# Antibody Fv variants against a DUF4160 protein

The target is a bacterial DUF4160 domain-containing protein. Its site combines an N-terminal strand and loop, one face of a helical stretch, and the C-terminal tail.

Target sequence: MPELCRFLGIIIQMYFNDHMPPHFHAIYNDLEGIFELSTFQMLEGNLPARVKGLVIEWATLHKQELIDNWNSLTKTGMYKKIAPLV

Starting Fv: VH: EVQLVQSGAEVKKPGASVKVSCKASGYTFTRAATHWVRQAPGQGLEWIGGILPRYDITKYRQKFQGRVTMTADTSTSTVYMELSSLRSEDTAVYYCARREVPRLGVVVVSGLDVWGQGTLVTVSS VL: DVQVTQSPSSLSASVGDRVTITCRSSQSLLYSSGTSQLSWYLHKPGKAPQLLIYEATKRLSGVPDRFSGSGSGTDFTLTISSLQPEDFATYYCMQTWEEPYTFGQGTKVEIK

Structure prediction before any mutation:
């Protein structure tokens, strides 16, 4: 599982799924949310509102890095770690 | 003018709890994380955990999980660290330190750039 | 967990000497941004630690020019180009690449 980042008990993962638009996964206390890269809308899952807010704040700072990782994962299987929020 | 000011030294017996305060000034309290680091006598620095008051989210180093609680009071811009079931090896100077949260278009220092003066906690029988 | 290891554990040097302290990480600290999540701190007895260098190479405002950081990925160096009497301290590297944050064991610099 490509793990891009981990902070404050939140785990950000990315892996290709050709049945969904570009996306990433956020995992917190065995709960999971799937976020669309272009809008940061949570497409699936269930996260507490405060965790969703934190994930979106982080993703907003790193949007281009997330896009770059999606492209490289789908083309070469390579990815780079992204800085945590804190 | 950015400051973190900690509460004073504490002497505790094994099994007790201690609660150390860390009052922030000169910056937007909810826009930064506060981390706690300790140094036992003759030892190096050890990260305990951190809190981001904006979301009231914490993370603790595993060895402290179950014994440490960090809380924030945004009305007083104060973070608290409580350590329970104290042992003699918990004798240390405890520091709070700031880590700024980045914003779009604003370059921030990503290290622990502002530290409190430290709080000596002595656990003795 | 990511470990960082400093070398040497201690050293003695004279005022004016060039001092080099190394820090090695158990895995790369490099982010996609091209920066490494390693910082250097100065710690004197009875005082709080002071940040000197963040992101491996960036000097905090107000830190004298004699302090510089270099390296990327796994191997990092703190250099003091001309040691001053006030530089007697223990120096720590710290990684913030992932939680738990971890410090090196420290390098005690003695002026002699």
């Amino acid at each position: 599982m490509p793990e891009l980042c981990r902070f404050l008990g939140i785990i950000i993962q990315m892996y290709f799924n050709d049945h969904m638009p570009p996306h990433f996964h956020a995992i917190y206390n065995d709960l999971e949310g799937i976020f669309e890269l272009s809008t940061f809308q949570m497409l699936e899952g269930n996260l507490p509102a405060r965790v969703k807010g934190l994930v979106i704040e982080w993703a907003t700072l790193h949007k281009q890095e997330l896009i770059d990782n999606w492209n490289s994962l789908t083309k070469t299987g390579m990815y780079k770690k992204i800085a945590p929020l804190v | 003018e950015v400051q973190l000011v900690q509460s004073g030294a504490e002497v505790k017996k094994p099994g007790a709890s201690v609660k150390v305060s860390c009052k922030a000034s000169g910056y937007t309290f909810t826009r930064a994380a506060t981390h706690w680091v300790r140094q036992a006598p003759g030892q190096g620095l050890e990260w305990i955990g951190g809190i981001l008051p904006r979301y009231d989210i914490t993370k603790y180093r595993q060895k402290f999980q179950g014994r440490v609680t960090m809380t924030a009071d945004t009305s007083t811009s104060t973070v608290y660290m409580e350590l329970s079931s104290l042992r003699s090896e918990d004798t240390a100077v405890y520091y709070c330190a700031r880590r700024e949260v980045p914003r779009l278009g604003v370059v921030v220092v990503s290290g622990l750039d502002v530290w409190g003066q430290g709080t000596l906690v002595t656990v003795s029988s | 967990d990511v470990q960082v290891t400093q070398s040497p554990s201690s050293l003695s040097a004279s005022v004016g000497d060039r001092v080099t302290i190394t820090c090695r990480s158990s895995q790369s600290l490099l982010y996609s941004s091209g920066t490494s999540q390693l910082s250097w701190y100065l710690h004197k007895p009875g005082k709080a630690p002071q940040l000197l260098i963040y992101e491996a190479t960036k000097r905090l405002s107000g830190v004298p020019d004699r302090f510089s950081g270099s390296g990327s990925g796994t191997d990092f160096t703190l250099t003091i180009s001309s040691l001053q009497p006030e530089d007697f301290a223990t120096y720590y590297c710290m990684q913030t690449w992932e939680e738990p944050y971890t410090f090196g064991q420290g390098t005690k610099v003695e002026i002699k």

Binder residues are labelled heavy or light, and numbering runs sequentially along each chain. All structures and outcomes here are computed, with nothing measured in a lab. Each round edits the running best, initially the starting Fv.

## The helical face and the edge of the tail

Round 1. If the binder is given light Ser33Leu, it is predicted to bind about the same. The serine only grazes target Glu65, while leucine rests against it. The added contact brings no evident benefit, so serine stays.

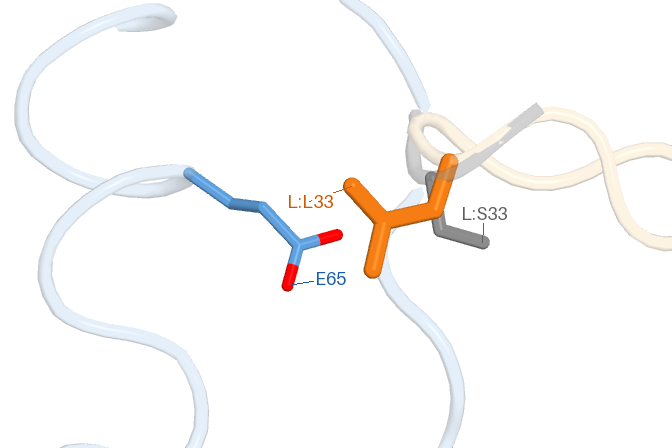
Light Ser33Leu beside target Glu65, with the old side chain gray, the new one orange and target residues blue. Only one of the repeated predictions is pictured each time, with dashes for its possible hydrogen bonds; the text goes by what most predictions agree on, which may be fewer bonds.

Round 2. With heavy Tyr55Ile and Arg103Leu, the binder is expected to bind much as before. The tyrosine lies against target Gly53, Leu54 and Glu57, hydrogen bonding to Glu57 and the Gly53 backbone. Isoleucine loses those bonds but packs against target Arg50 and Leu54, which may compensate. Heavy 103 hardly reaches target Leu61 in either form. Neither edit is kept.

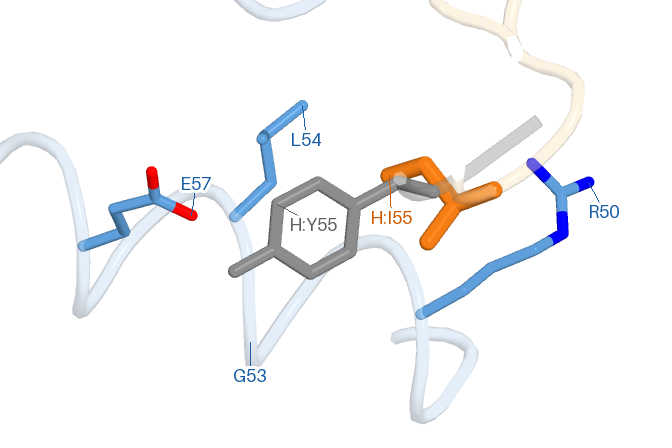
Heavy Tyr55Ile with target Arg50, Gly53, Leu54 and Glu57.

Round 3. Once heavy Tyr55Glu and Ile57Trp are introduced, predicted binding becomes far weaker, and no reliable pose emerges. Glutamate may be repelled by target Glu57, which the tyrosine bonds to, and tryptophan may crowd the isoleucine's place against target Leu8 and Leu54. Both are dropped.

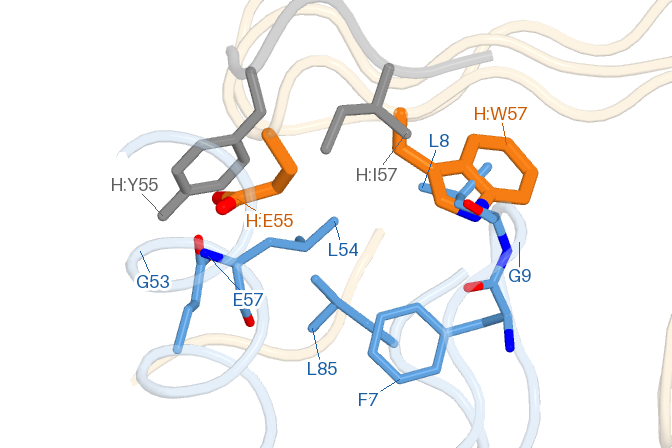
Heavy Tyr55Glu and Ile57Trp laid onto the earlier pose, near target Leu8, Leu54 and Glu57.

Round 4. Light Leu30Lys and Ser33Tyr are evaluated, and the result is modelled as far looser than the running best. The original residues only skim target Lys81 and Glu65, respectively, and the variant's placement is uncertain, so contacts do not explain the loss. Repulsion between lysines or the tyrosine's bulk could contribute.

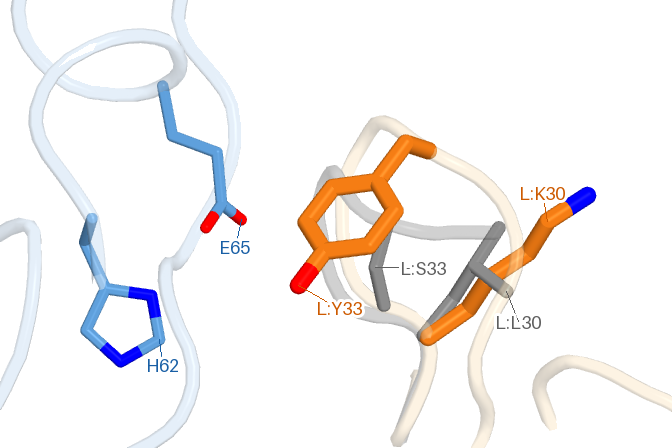
Light Ser33Tyr and Leu30Lys laid onto the earlier pose, with target His62 and Glu65.

## Nonpolar contacts of the heavy chain

Round 5. Given heavy Leu52Phe, the binder is predicted to bind worse. The leucine makes a nonpolar contact with target Leu8. The variant cannot be placed with confidence, but since phenylalanine is also hydrophobic, size or shape is the likelier problem. Leucine stays.

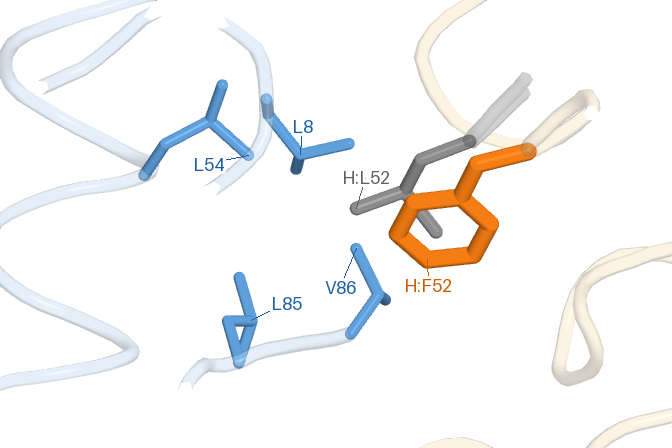
Heavy Leu52Phe among target Leu8, Leu54, Leu85 and Val86.

Round 6. With heavy Arg99Lys and Leu104Gly, the binder is expected to bind less avidly. In the running best, the arginine leans on target Val86 and the leucine on target Leu61. The new contacts are uncertain. Glycine removes a nonpolar side chain and may loosen the loop, though the lysine could also be responsible.

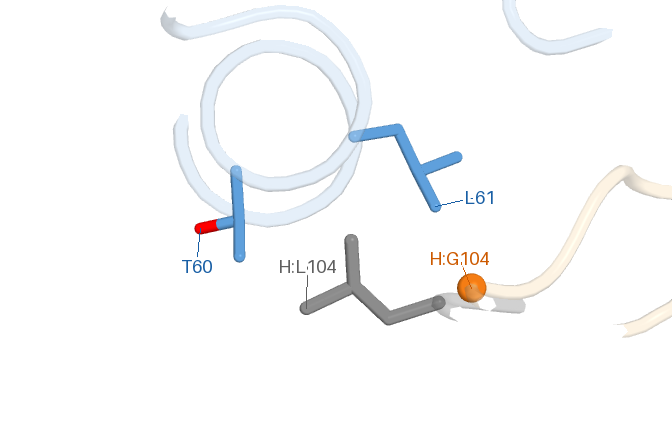
Heavy Leu104Gly beside target Thr60 and Leu61.

Round 7. Once heavy Leu52Asp and Arg99Tyr are introduced, the modelled binder becomes weaker and lacks a dependable pose. The edits replace contacts with target Leu8 and Val86. Burying a charged aspartate beside leucine is plausibly costly, but its effect cannot be separated from the tyrosine's. Neither is kept.

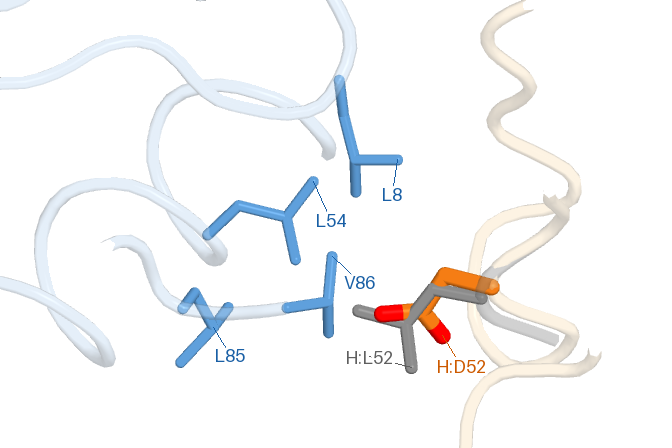
Heavy Leu52Asp among target Leu8, Leu54, Leu85 and Val86.

## The tail and the N-terminal loop

Round 8. The edit under evaluation is light Tyr31Trp, and computed binding is far looser than for the running best. The tyrosine lies along the target's tail from Lys81 to Pro84. The larger indole may not fit there, although no trustworthy pose confirms this.

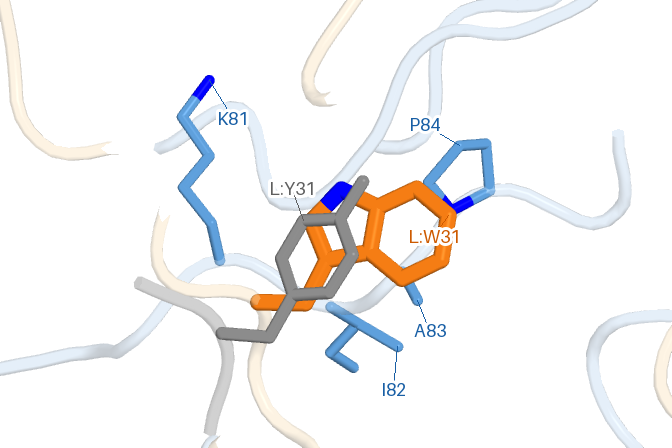
Light Tyr31Trp laid onto the earlier pose, along target Lys81 to Pro84.

Round 9. If the binder receives light Glu99Leu, it is expected to bind worse. The glutamate sits against target Phe7 and hydrogen bonds to the backbone of target Leu8. The variant's geometry is unresolved, but a leucine side chain cannot make that bond, which may explain the decline.

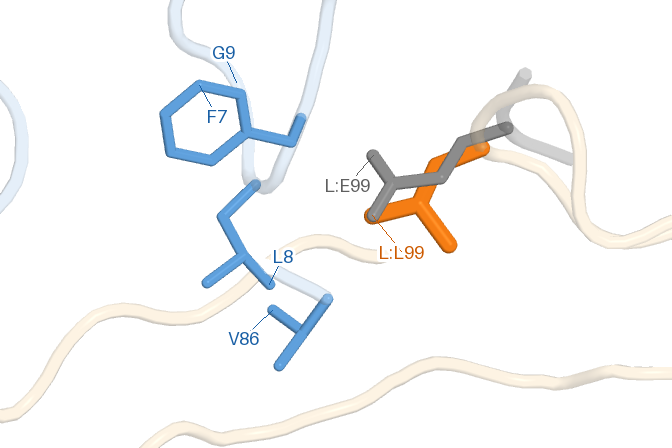
Light Glu99Leu with target Phe7, Leu8, Gly9 and Val86.

Round 10. With heavy Arg31Thr and light Tyr31Asn, the binder is predicted to bind far less avidly, in no well-defined pose. Threonine cannot keep the arginine's salt bridge to target Glu57, and asparagine offers the tail less nonpolar surface than tyrosine. Either loss could matter.

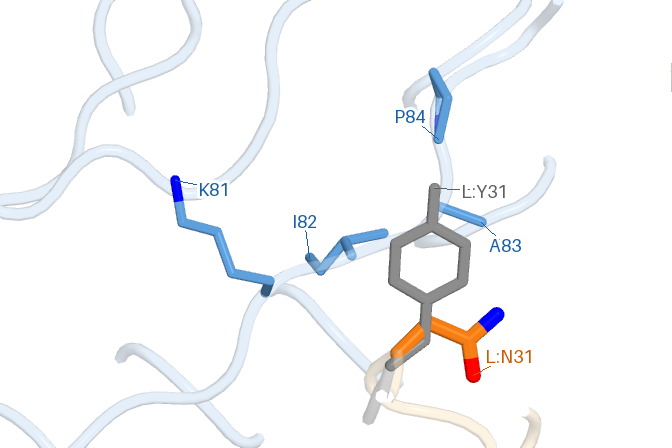
Light Tyr31Asn laid onto the earlier pose, along target Lys81 to Pro84.

Round 11. Once light Ser32Thr and Thr96Val are in place, computed binding becomes weaker. The serine hydrogen bonds to target Glu65, touches Lys80 and pairs backbone to backbone with Lys81, whereas light Thr96 only brushes target Pro84. An extra methyl might disturb the serine's close fit, but the edits are paired and the new pose is unreliable. The starting Fv remains the running best.

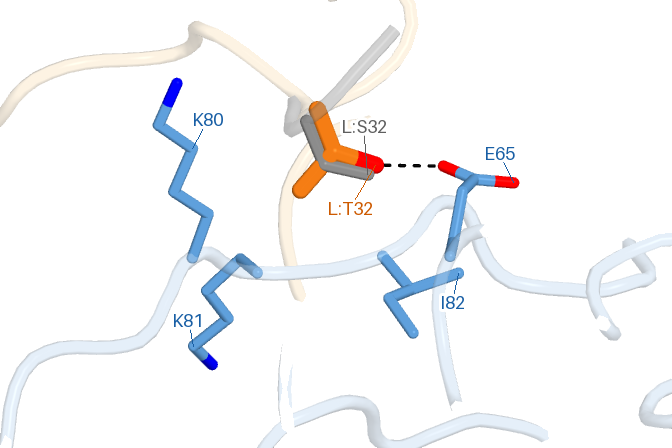
Light Ser32Thr with target Glu65, Lys80, Lys81 and Ile82.

Round 12. Light Tyr31Val is evaluated, and the result is a far tighter predicted binder than the running best. Valine keeps the packing against target Lys81, Ile82 and Ala83 but gives up Pro84. Elsewhere, light Glu98 gains a salt bridge to target Lys81, and light Tyr101 gains packing against target Val86. A compact nonpolar residue may let the light chain settle better on the tail, which also fits the tryptophan and asparagine results. The edit is carried forward.

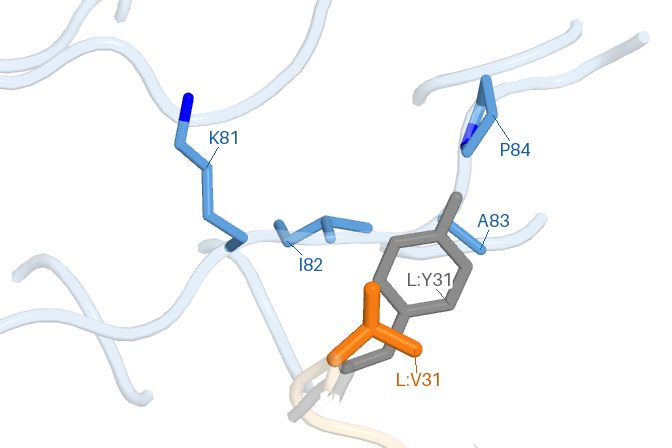
Light Tyr31Val along target Lys81, Ile82, Ala83 and Pro84.

Round 13. Given light Val31Tyr and Gln37Tyr, the binder is predicted to bind far worse. Light 31 regains target Pro84, and light 37 goes from grazing target Ala83 and Pro84 to packing against them. However, both neighbouring gains from round 12 disappear, as does the packing of light Ser32 against target Glu65. The reversion alone could account for the drop, so valine and glutamine stay.

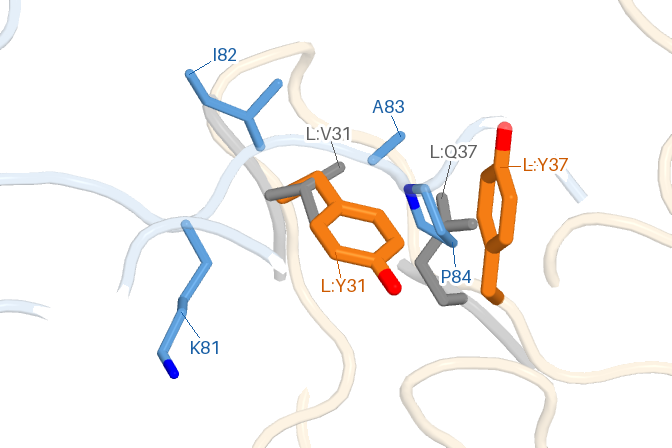
Light Val31Tyr and Gln37Tyr along target Lys81 to Pro84.

Round 14. With heavy Arg99Gln and light Thr96Asn, the binder is expected to bind more avidly. Glutamine meets target Val86 as arginine does, and light 96 still scarcely reaches target Pro84. The salt bridge from light Glu98 to target Lys81 is lost, so it appears dispensable. These contacts do not explain the gain. Both edits join the running best.

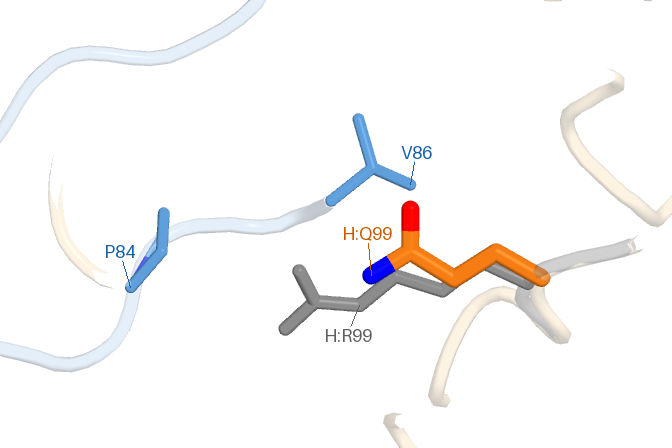
Heavy Arg99Gln near target Pro84 and Val86.

## The N-terminal loop and the helical face

Round 15. Once heavy Arg103Ile and light Glu99Tyr are introduced, modelled binding becomes far weaker. Heavy 103 remains marginal to target Leu61. The tyrosine packs against target Phe7 and Leu8 but loses the glutamate's hydrogen bonds to the Leu8 and Gly9 backbone, and light Tyr101 loses its packing against target Val86. As in round 9, the missing carboxylate is a plausible cause. Both edits are dropped.

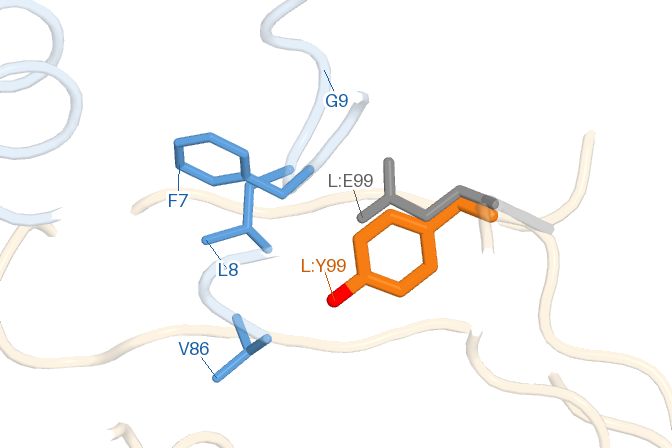
Light Glu99Tyr with target Phe7, Leu8, Gly9 and Val86.

Round 16. Heavy Pro102Asp and light Ser32Tyr are evaluated, and predicted binding is far looser than for the running best, with no credible pose. Aspartate puts a charge where proline meets target Leu61 and Leu85. Tyrosine may be too large for the serine's hydrogen-bonded niche at target Glu65 and Lys81. Either could be at fault, and neither is kept.

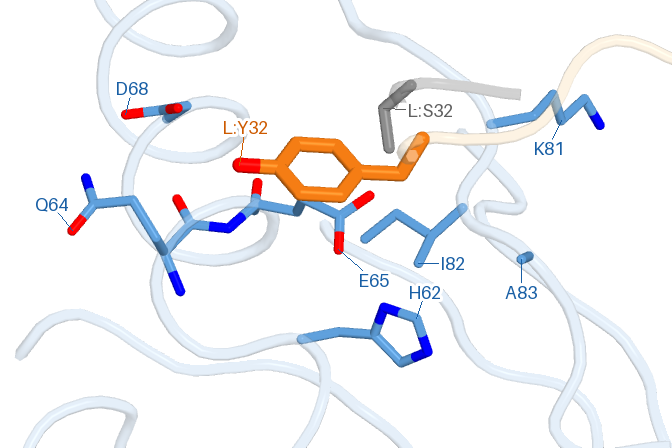
Light Ser32Tyr laid onto the earlier pose, near target His62, Glu65, Asp68 and Lys81.

Round 17. If the binder is given heavy Thr58Ser and light Glu99Asp, it is expected to bind better. Heavy 58 only skims target Leu8 before and after. Aspartate keeps the contact with target Phe7 and the bonds to the Leu8 and Gly9 backbone, and adds packing against target Arg6. The shorter acid may suit this loop better, though neither edit is tested alone. Both are carried forward.

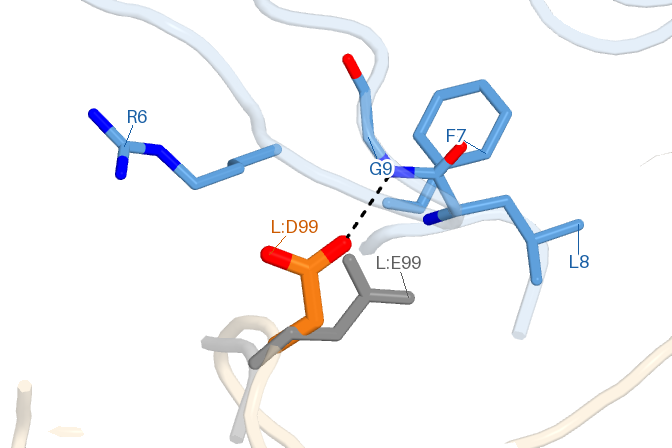
Light Glu99Asp with target Arg6, Phe7, Leu8 and Gly9.

## The whole interface

The round 17 design ranks best overall, with far better predicted binding than the start. It carries heavy Thr58Ser and Arg99Gln, and light Tyr31Val, Thr96Asn and Glu99Asp.

Final Fv: VH: EVQLVQSGAEVKKPGASVKVSCKASGYTFTRAATHWVRQAPGQGLEWIGGILPRYDISKYRQKFQGRVTMTADTSTSTVYMELSSLRSEDTAVYYCARQEVPRLGVVVVSGLDVWGQGTLVTVSS VL: DVQVTQSPSSLSASVGDRVTITCRSSQSLLVSSGTSQLSWYLHKPGKAPQLLIYEATKRLSGVPDRFSGSGSGTDFTLTISSLQPEDFATYYCMQNWEDPYTFGQGTKVEIK

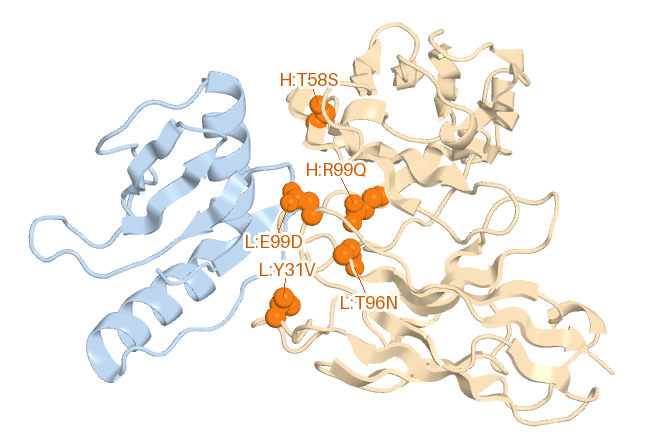
The final complex, with the target pale blue, the binder pale orange and side chains that differ from the start as orange spheres.

Along the target's tail, the predictions favor a compact nonpolar residue at light 31, where valine is the only gain traced to a single edit. They also favor a small hydrogen-bonding serine at light 32, and retain light Tyr101 against target Val86. At the N-terminal loop, they favor an acid at light 99 to accept hydrogen bonds from the target backbone.

On the heavy chain, the favored designs cover target Leu8, Leu54, Leu61, Leu85 and Val86 with aliphatic side chains: heavy Leu52, Ile57, Val101, Pro102 and Leu104. Neutral heavy Gln99 adjoins target Val86, and heavy Arg54 pairs with target Glu57, while heavy 55 appears to accept tyrosine or isoleucine.

The predictions argue against aromatic bulk at light 31 or heavy 52, and against removing the acid at light 99. Less certainly, because the evidence comes from paired edits, they discourage enlarging light 32 or placing acids at heavy 52, 55 or 102.